# Side-chain choices in a minibinder against a CBS domain protein

The target, a CBS domain protein from Amycolatopsis: MLVKDIAVNVPTVTVADPVAKAVRVMAVARLPGLIVVDNHGRPRIVLPGTQVLRLAVPGSYQEDPALARAVDEDHADRFWQELGDLTVGDCLPRQPVKPVTVPESATLLEAAALMARLHSPLLAVVVRDGTLSGAITLERLLTSLALAGFGD

The starting design, a 68-residue minibinder: SSLEYWRRIYEEYGASEEGKRFLKEEFRRDWDAIESFLRFVRANPGDKALYKFFAEVLIELLEEMENQ

Backbone model:
């Protein structure tokens, strides 16, 4: 069984994309990290889910959880307006994490060895020219190995 | 030489629970040793028990990562 057999399509962003898109992608996809691609579709940066979620919460709400619970629905429009001017590129950390990549032709054992060695909860699956073709999460890999008869 | 080292370890422990604990400790001491063991597995392509043993060790390490 090869990586391409278990890889899943994942939504991505570019540095030019609004932060609001990154927040929506993370909320829907339930990824441990968000893959940022270049204009040619090559994976360049992984944003940890905690970092993306911190961008979605205004600083005053992060400091006082009781205040966040008191916020009514009218603050939702202001929240989205505050995010609307920022791009992913504006919010990158100083030392961006590079994606761990794996060829789609790799075996599951090779992917597992790579994920374990580098302590990466996510592999970016690439084709020969480096273009992203999918991703494998830690959970997906463990499930796939169990179905292959190695779990238990 | 690293192939000979891994052969001795595998001959001593086999696919036992003690072997798994030993191998995980070796990898925690030097995570790049995972690649060295992968080469040992590839040097023995007909040994399905060795393949399964390594896969089980990797699953355990990855489950530990999932719980962190």
């Amino acid at each position: 069984m090869l990586v391409k057999d278990i890889a899943v399509n994942v939504p991505t962003v570019t540095v030019a994309d609004p932060v609001a898109k990154a927040v929506r992608v993370m909320a829907v996809a339930r990824l441990p990290g968000l893959i940022v691609v270049d204009n040619h579709g090559r994976p360049r940066i992984v944003l940890p889910g905690t970092q993306v979620l911190r961008l979605a919460v205004p600083g005053s709400y992060q400091e006082d959880p009781a205040l966040a619970r008191a916020v009514d629905e009218d603050h939702a429009d202001r929240f989205w307006q505050e995010l609307g001017d920022l791009t992913v590129g504006d919010c990158l950390p100083r030392q961006p994490v590079k994606p761990v990549t794996v060829p789609e032709s790799a075996t599951l054992l090779e992917a597992a060895a790579l994920m374990a060695r580098l302590h990466s909860p996510l592999l970016a699956v690439v084709v020969r020219d480096g273009t992203l073709s999918g991703a494998i999460t830690l959970e997906r890999l463990l499930t796939s190995l169990a179905l292959a008869g190695f779990g238990d | 030489s690293s192939l000979e080292y891994w052969r001795r370890i595998y001959e001593e422990y086999g696919a036992s629970e003690e072997g798994k604990r030993f191998l995980k400790e070796e990898f925690r001491r030097d995570w790049d040793a995972i690649e060295s063991f992968l080469r040992f597995v590839r040097a023995n392509p007909g040994d399905k028990a060795l393949y399964k043993f390594f896969a089980e060790v990797l699953i355990e390490l990855l489950e530990e990562m999932e719980n962190q």

The site was largely helical. One target helix presented L109, A112, A113, M115 and A116 alongside the charged E110 and R117. Another contributed L138, L142 and L145, while loops supplied H119 and F150. The binder faced this surface with its helices 3 and 4.

All structures and binding effects described here came from computation, and none was measured. Each candidate was built from, and compared with, the baseline, meaning the best design up to that point. Changes always refer to binder residues.

## Helix 3 and the polar side of the site

With R42K, computed binding went up sharply. The binder's arginine had rested against target E110 and formed a salt bridge with it, and lysine did the same. Lysine carries its positive charge on a smaller group, which may have fitted this spot better, but the contacts did not explain so large a gain. K42 entered the baseline.

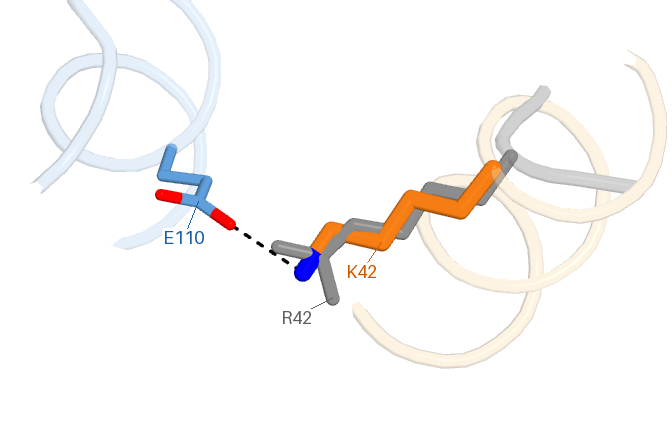
R42K beside target E110, with the old side chain in gray, the new one in orange and the target in blue. These views use one predicted model apiece and draw its polar contacts as dashes; the text counts only contacts that most of the models share.

W31P was predicted to strengthen binding. Tryptophan had lain against target R117 and H119, whereas proline touched only R117, and binder D32 also lost its salt bridge to R117. Since the contacts shrank, the benefit may have come from the backbone: proline's ring restricts the chain and could have held this part of helix 3 in a favorable shape. P31 was carried forward with K42.

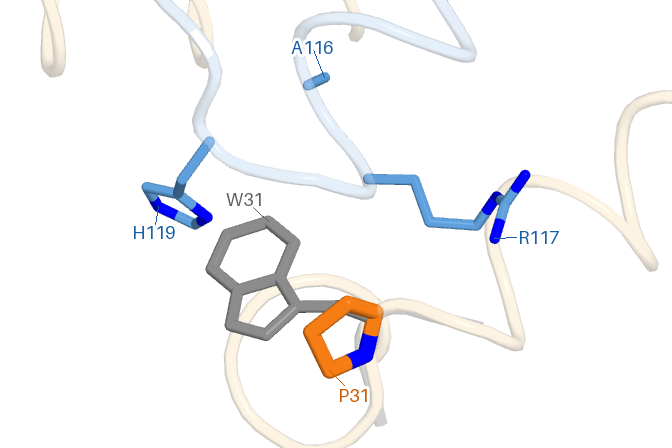
W31P with target A116, R117 and H119.

## Helix 4 and the nonpolar surface

I59A left computed binding about where it was. Isoleucine had met target L145 and F150, while alanine only grazed L142 and L145. Nearby, binder L62 picked up target L141, and binder M65 lost target L138. A large side chain at position 59 seemed dispensable, but removing it offered no advantage, so the baseline kept I59.

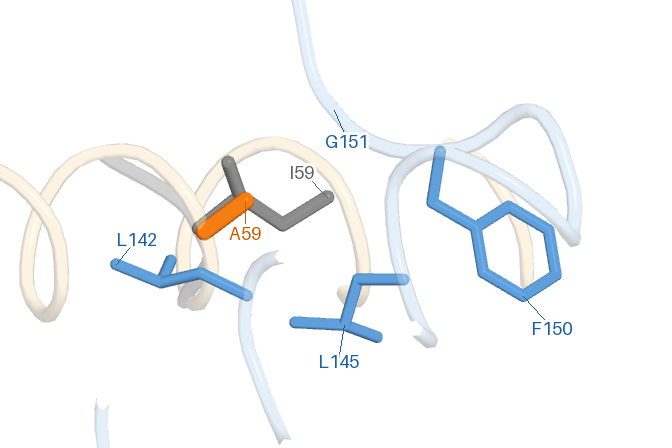
I59A near target L142, L145, F150 and G151.

M65W was predicted to weaken binding greatly. Methionine had reached target H119 and L138. Tryptophan kept H119 but exchanged L138 for A116, and elsewhere binder L58 parted from target L109 and binder E66 from target L142. These wider losses suggested that the rigid ring disturbed the seating of helix 4, where a flexible chain could adapt. M65 stayed.

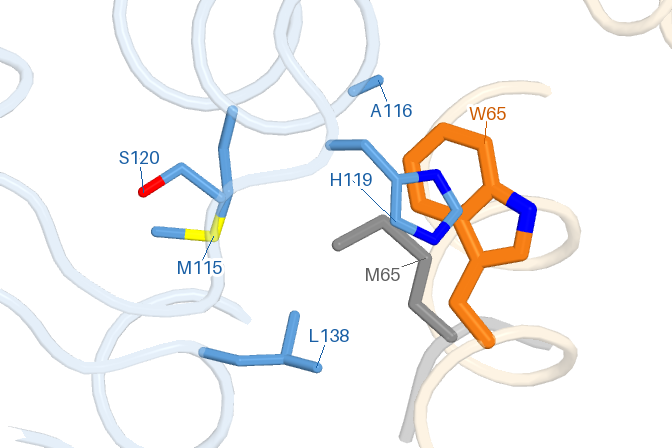
M65W among target M115, A116, H119, S120 and L138.

Computed binding went down steeply with L62V. Leucine had sat among target A112, M115, A116, L138 and L142, spanning both helices of the site. The valine candidate could not be placed reliably on the target, so its contacts were unknown. Valine is shorter and branches closer to the backbone, and it may have failed to fill this space. The change was dropped.

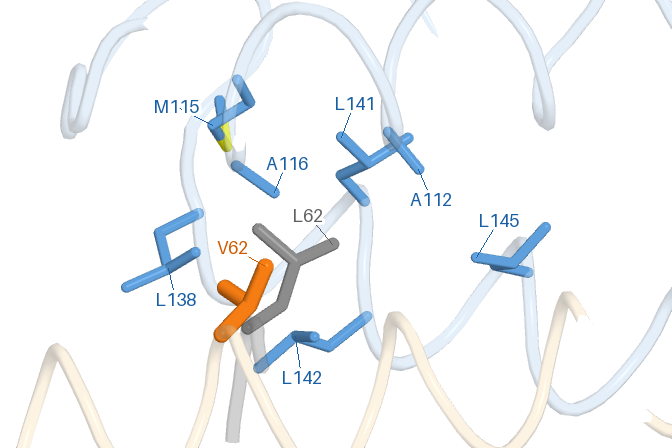
L62V with target A112, M115, A116, L138, L142 and their neighbors.

L58F was predicted to diminish binding severely. The binder's leucine, a helical turn from position 62, had covered target L109, A112 and A113. With phenylalanine, no dependable arrangement of the complex emerged. Alanines let a partner helix approach closely, which plausibly left too little room for an aromatic ring. The baseline retained L58.

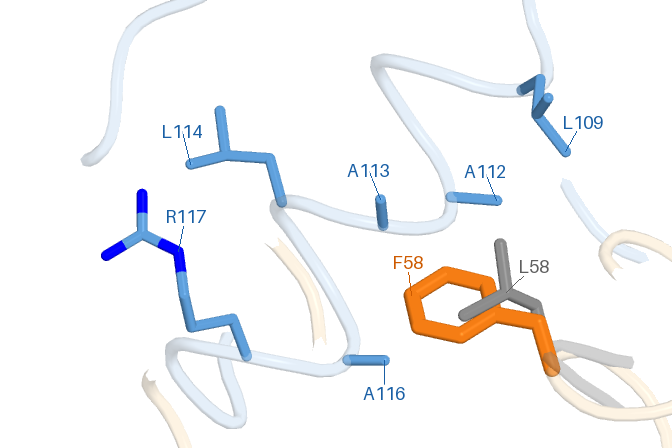
L58F laid onto the earlier design's pose, with target L109, A112, A113, L114, A116 and R117.

For L62F, the prediction was much weaker binding. Leucine's fit between the target helices gave way to a complex of uncertain geometry. Phenylalanine is larger than leucine and valine is smaller, yet both fared badly. Nonpolar character alone therefore appeared insufficient here, and L62 remained.

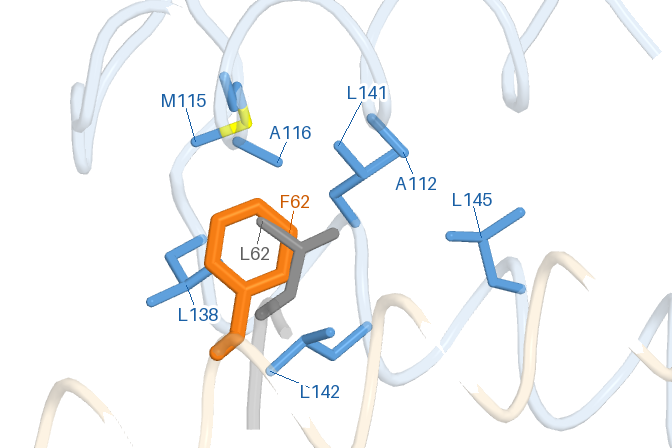
L62F amid target residues including A112, M115, A116, L138 and L142.

F54S sent computed binding far down. Phenylalanine had leaned on target L109, but the serine candidate had no well-defined position on the target. A small hydroxyl-bearing side chain offers a leucine little nonpolar surface, and losing the ring might also have loosened the binder's own core. Serine was not adopted.

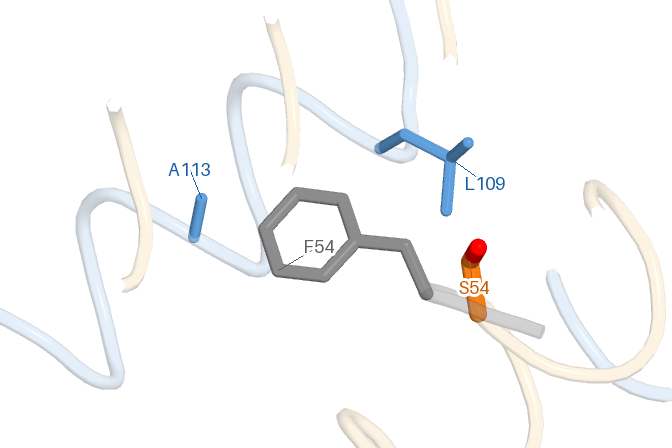
F54S opposite target L109 and A113.

At the same position, F54Y was predicted to weaken binding, though less than serine had. Tyrosine preserved phenylalanine's contact with target L109, so the contacts did not account for the decline. One reading was that the ring supplied useful bulk, while the added hydroxyl was awkward in nonpolar surroundings. F54 was kept.

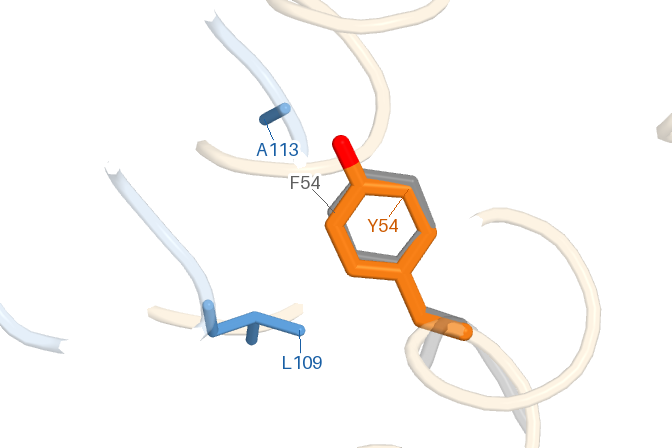
F54Y with target L109 and A113.

## Around target R117 and between the target helices

P31D was predicted to diminish binding by a wide margin. Proline had rested on target R117, and aspartate scarcely reached it. Although the charges were opposite, no salt bridge appeared. Such a pairing needs suitable distance and orientation, and this candidate apparently gave up proline's packing and rigidity for little in return. The baseline was unchanged.

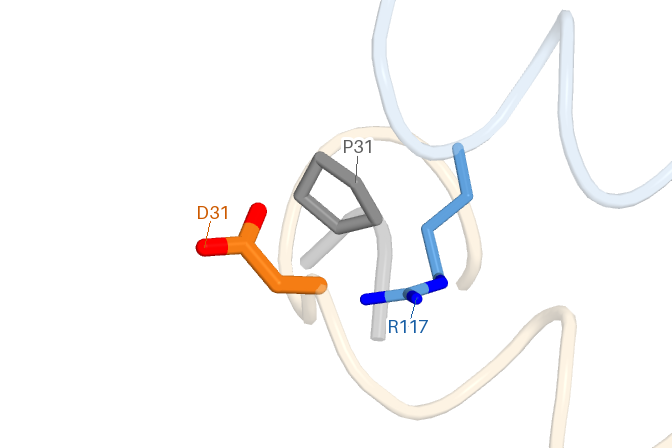
P31D next to target R117.

With L62I, computed binding went down heavily. Leucine had linked target A112, M115 and A116 with L138 and L142, whereas isoleucine yielded no trustworthy model of the complex. The two residues are isomers, which made the comparison informative: moving the branch next to the backbone changes shape at nearly constant volume. Shape thus seemed to matter in its own right, and leucine stayed.

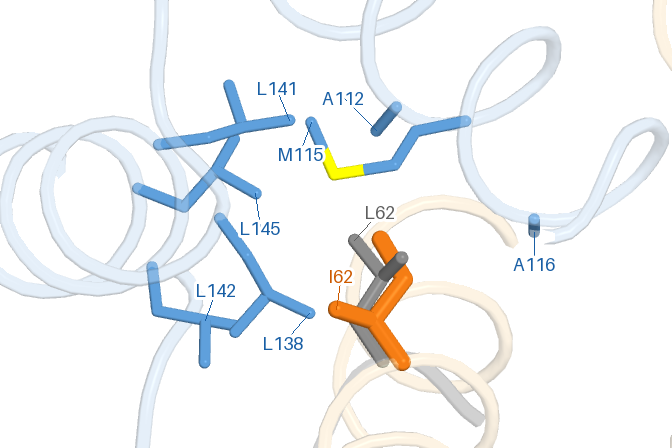
L62I facing target A112, M115, A116, L138, L141, L142 and L145.

P31A was predicted to weaken binding. Alanine touched target R117 just as proline had, although binder M65 lost its contact with target L138. Proline had now ranked above tryptophan, aspartate and alanine. That pattern was consistent with a role in setting the backbone, since simply touching R117 did not reproduce its effect. P31 remained.

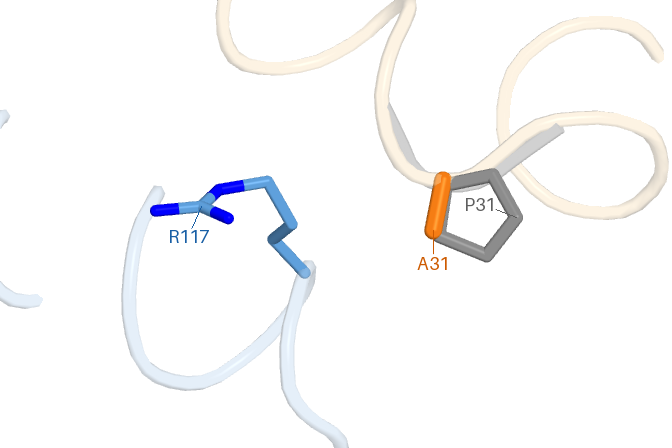
P31A alongside target R117.

## Around target L109 and E110

L38S brought a large fall in computed binding. This leucine on binder helix 3 had lain against target L109 and E110, and serine made no lasting contact with the target. Even a charged residue such as glutamate has a hydrocarbon stem that a leucine can cover. Serine was probably too short and polar to do so, and it was set aside.

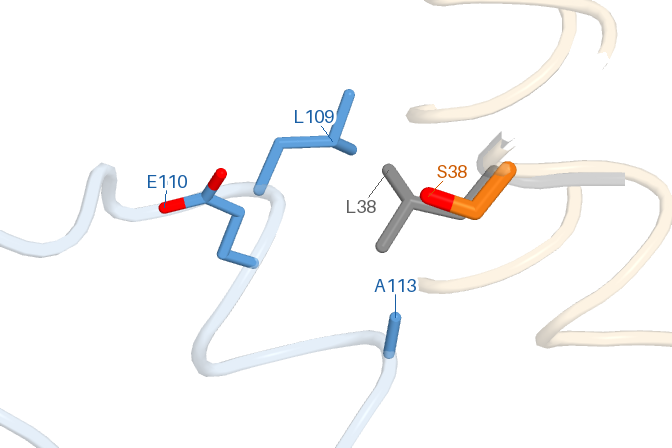
L38S near target L109, E110 and A113.

Y51D was predicted to boost binding. Tyrosine, on binder helix 4, had touched target L109 and F150, while aspartate kept only L109. Binder F54 shifted from target L109 to A113, binder L58 lost L109, and binder K42 stopped packing against target E110 but retained the salt bridge. The smaller side chain may have let the helices settle differently, though the contacts gave no clear reason for the gain. D51 joined P31 and K42 in the baseline.

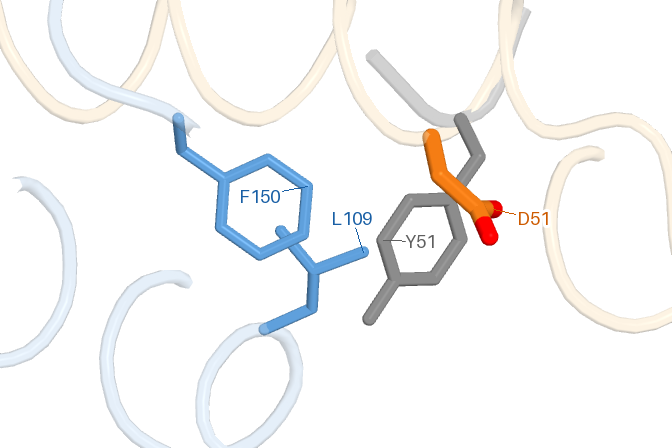
Y51D with target L109 and F150.

## Along helix 4 and across to helix 3

Computed binding held roughly level with E66D. Both glutamate and aspartate touched target L138. Shortening the side chain by one methylene preserved its charge and that contact, suggesting some tolerance in reach near the binder's C terminus. The baseline kept E66.

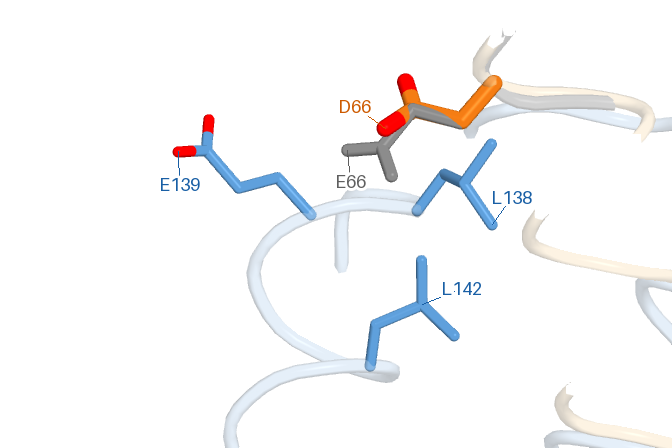
E66D beside target L138, E139 and L142.

F53G made little difference to predicted binding. Neither phenylalanine nor glycine engaged the target consistently. The contrast with binder F54 illustrated how adjacent residues in a helix point in different directions. Glycine generally destabilizes helices, so this result did not establish that the fold would be equally stable. F53 was retained.

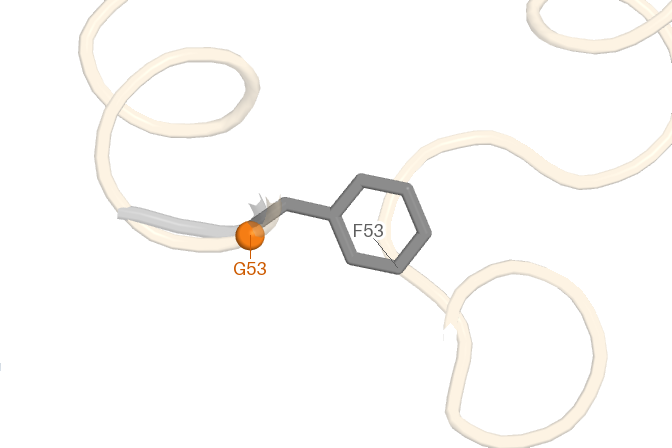
F53G, with no target residue close enough to be drawn.

L62W was predicted to weaken binding drastically. Leucine had nestled among target A112, M115, A116, L138 and L142, but with tryptophan the binder's placement became uncertain. The indole was probably too bulky. Together with valine, phenylalanine and isoleucine, it pointed to a space selective for both size and branching. L62 stayed in place.

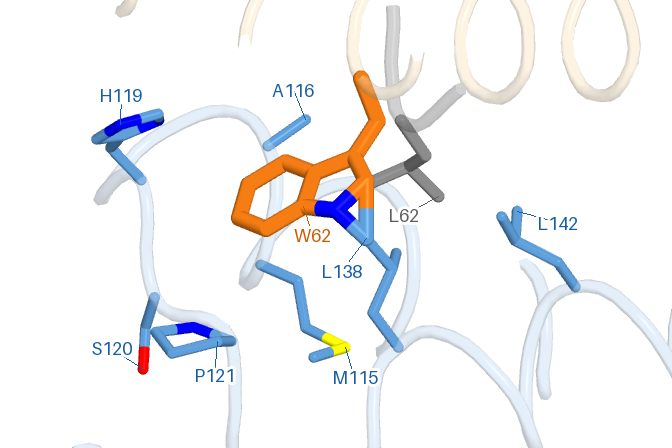
L62W with target M115, A116, H119, S120, P121, L138 and L142.

With E35D, computed binding was essentially unchanged. Glutamate on binder helix 3 had lain along target R117 and formed a salt bridge, whereas the shorter aspartate only brushed it. Meanwhile, binder K42 regained its packing against target E110. Either that compensated, or the bridge contributed little, as is common for ion pairs exposed to water. E35 was kept.

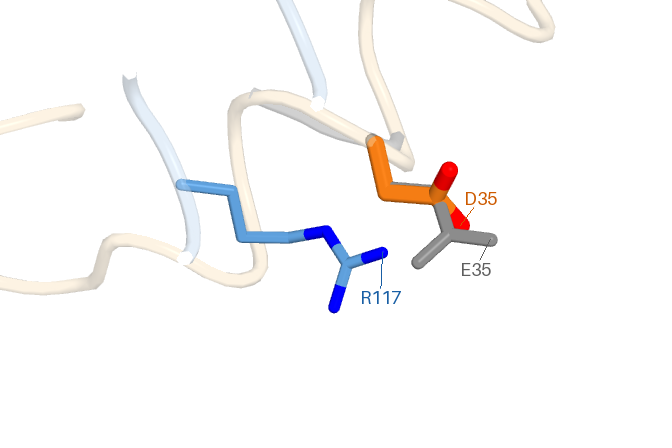
E35D opposite target R117.

## The interface as a whole

The best design was W31P+R42K+Y51D, and its computed binding was far above that of the start.

Its sequence: SSLEYWRRIYEEYGASEEGKRFLKEEFRRDPDAIESFLRFVKANPGDKALDKFFAEVLIELLEEMENQ

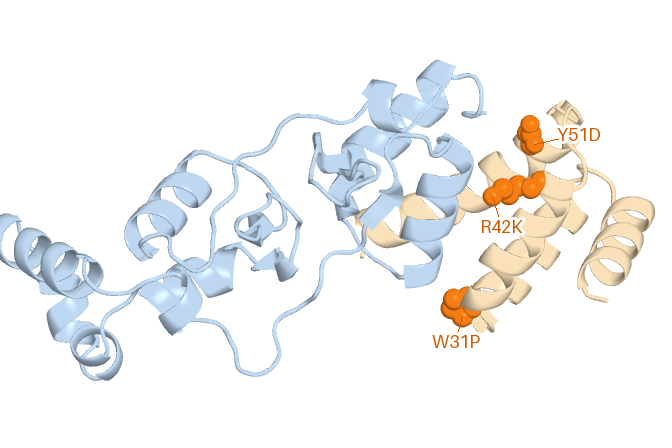
The whole final complex, with the target in pale blue, the binder in pale orange and the side chains of W31P+R42K+Y51D as orange spheres.

The predictions favored a closely fitted nonpolar center. Binder L62 bridged the two target helices, and L58 lay over target A112 and A113. Around them, the preferred side chains were leucine at 38, phenylalanine at 54 and a flexible methionine at 65, next to target H119. Binder I34, K52, A55 and E63 also met the target, K52 through a hydrogen bond to the backbone of target G149, but these positions were never varied.

Around that center, the predictions favored proline at binder position 31 against target R117, lysine at 42 paired with target E110, and aspartate over tyrosine at 51 beside target L109. Binder positions 35, 53, 59 and 66 each tolerated the smaller residue tried there.

The changes to avoid, by these predictions, were aromatic bulk at binder positions 58, 62 and 65, branching next to the backbone at 62, serine at 38 or 54, tyrosine at 54, and tryptophan, alanine or especially aspartate at 31. At the center of this site, computed binding appeared to depend on matching the shape of the surface, and a larger hydrophobic side chain was no substitute for one that fitted.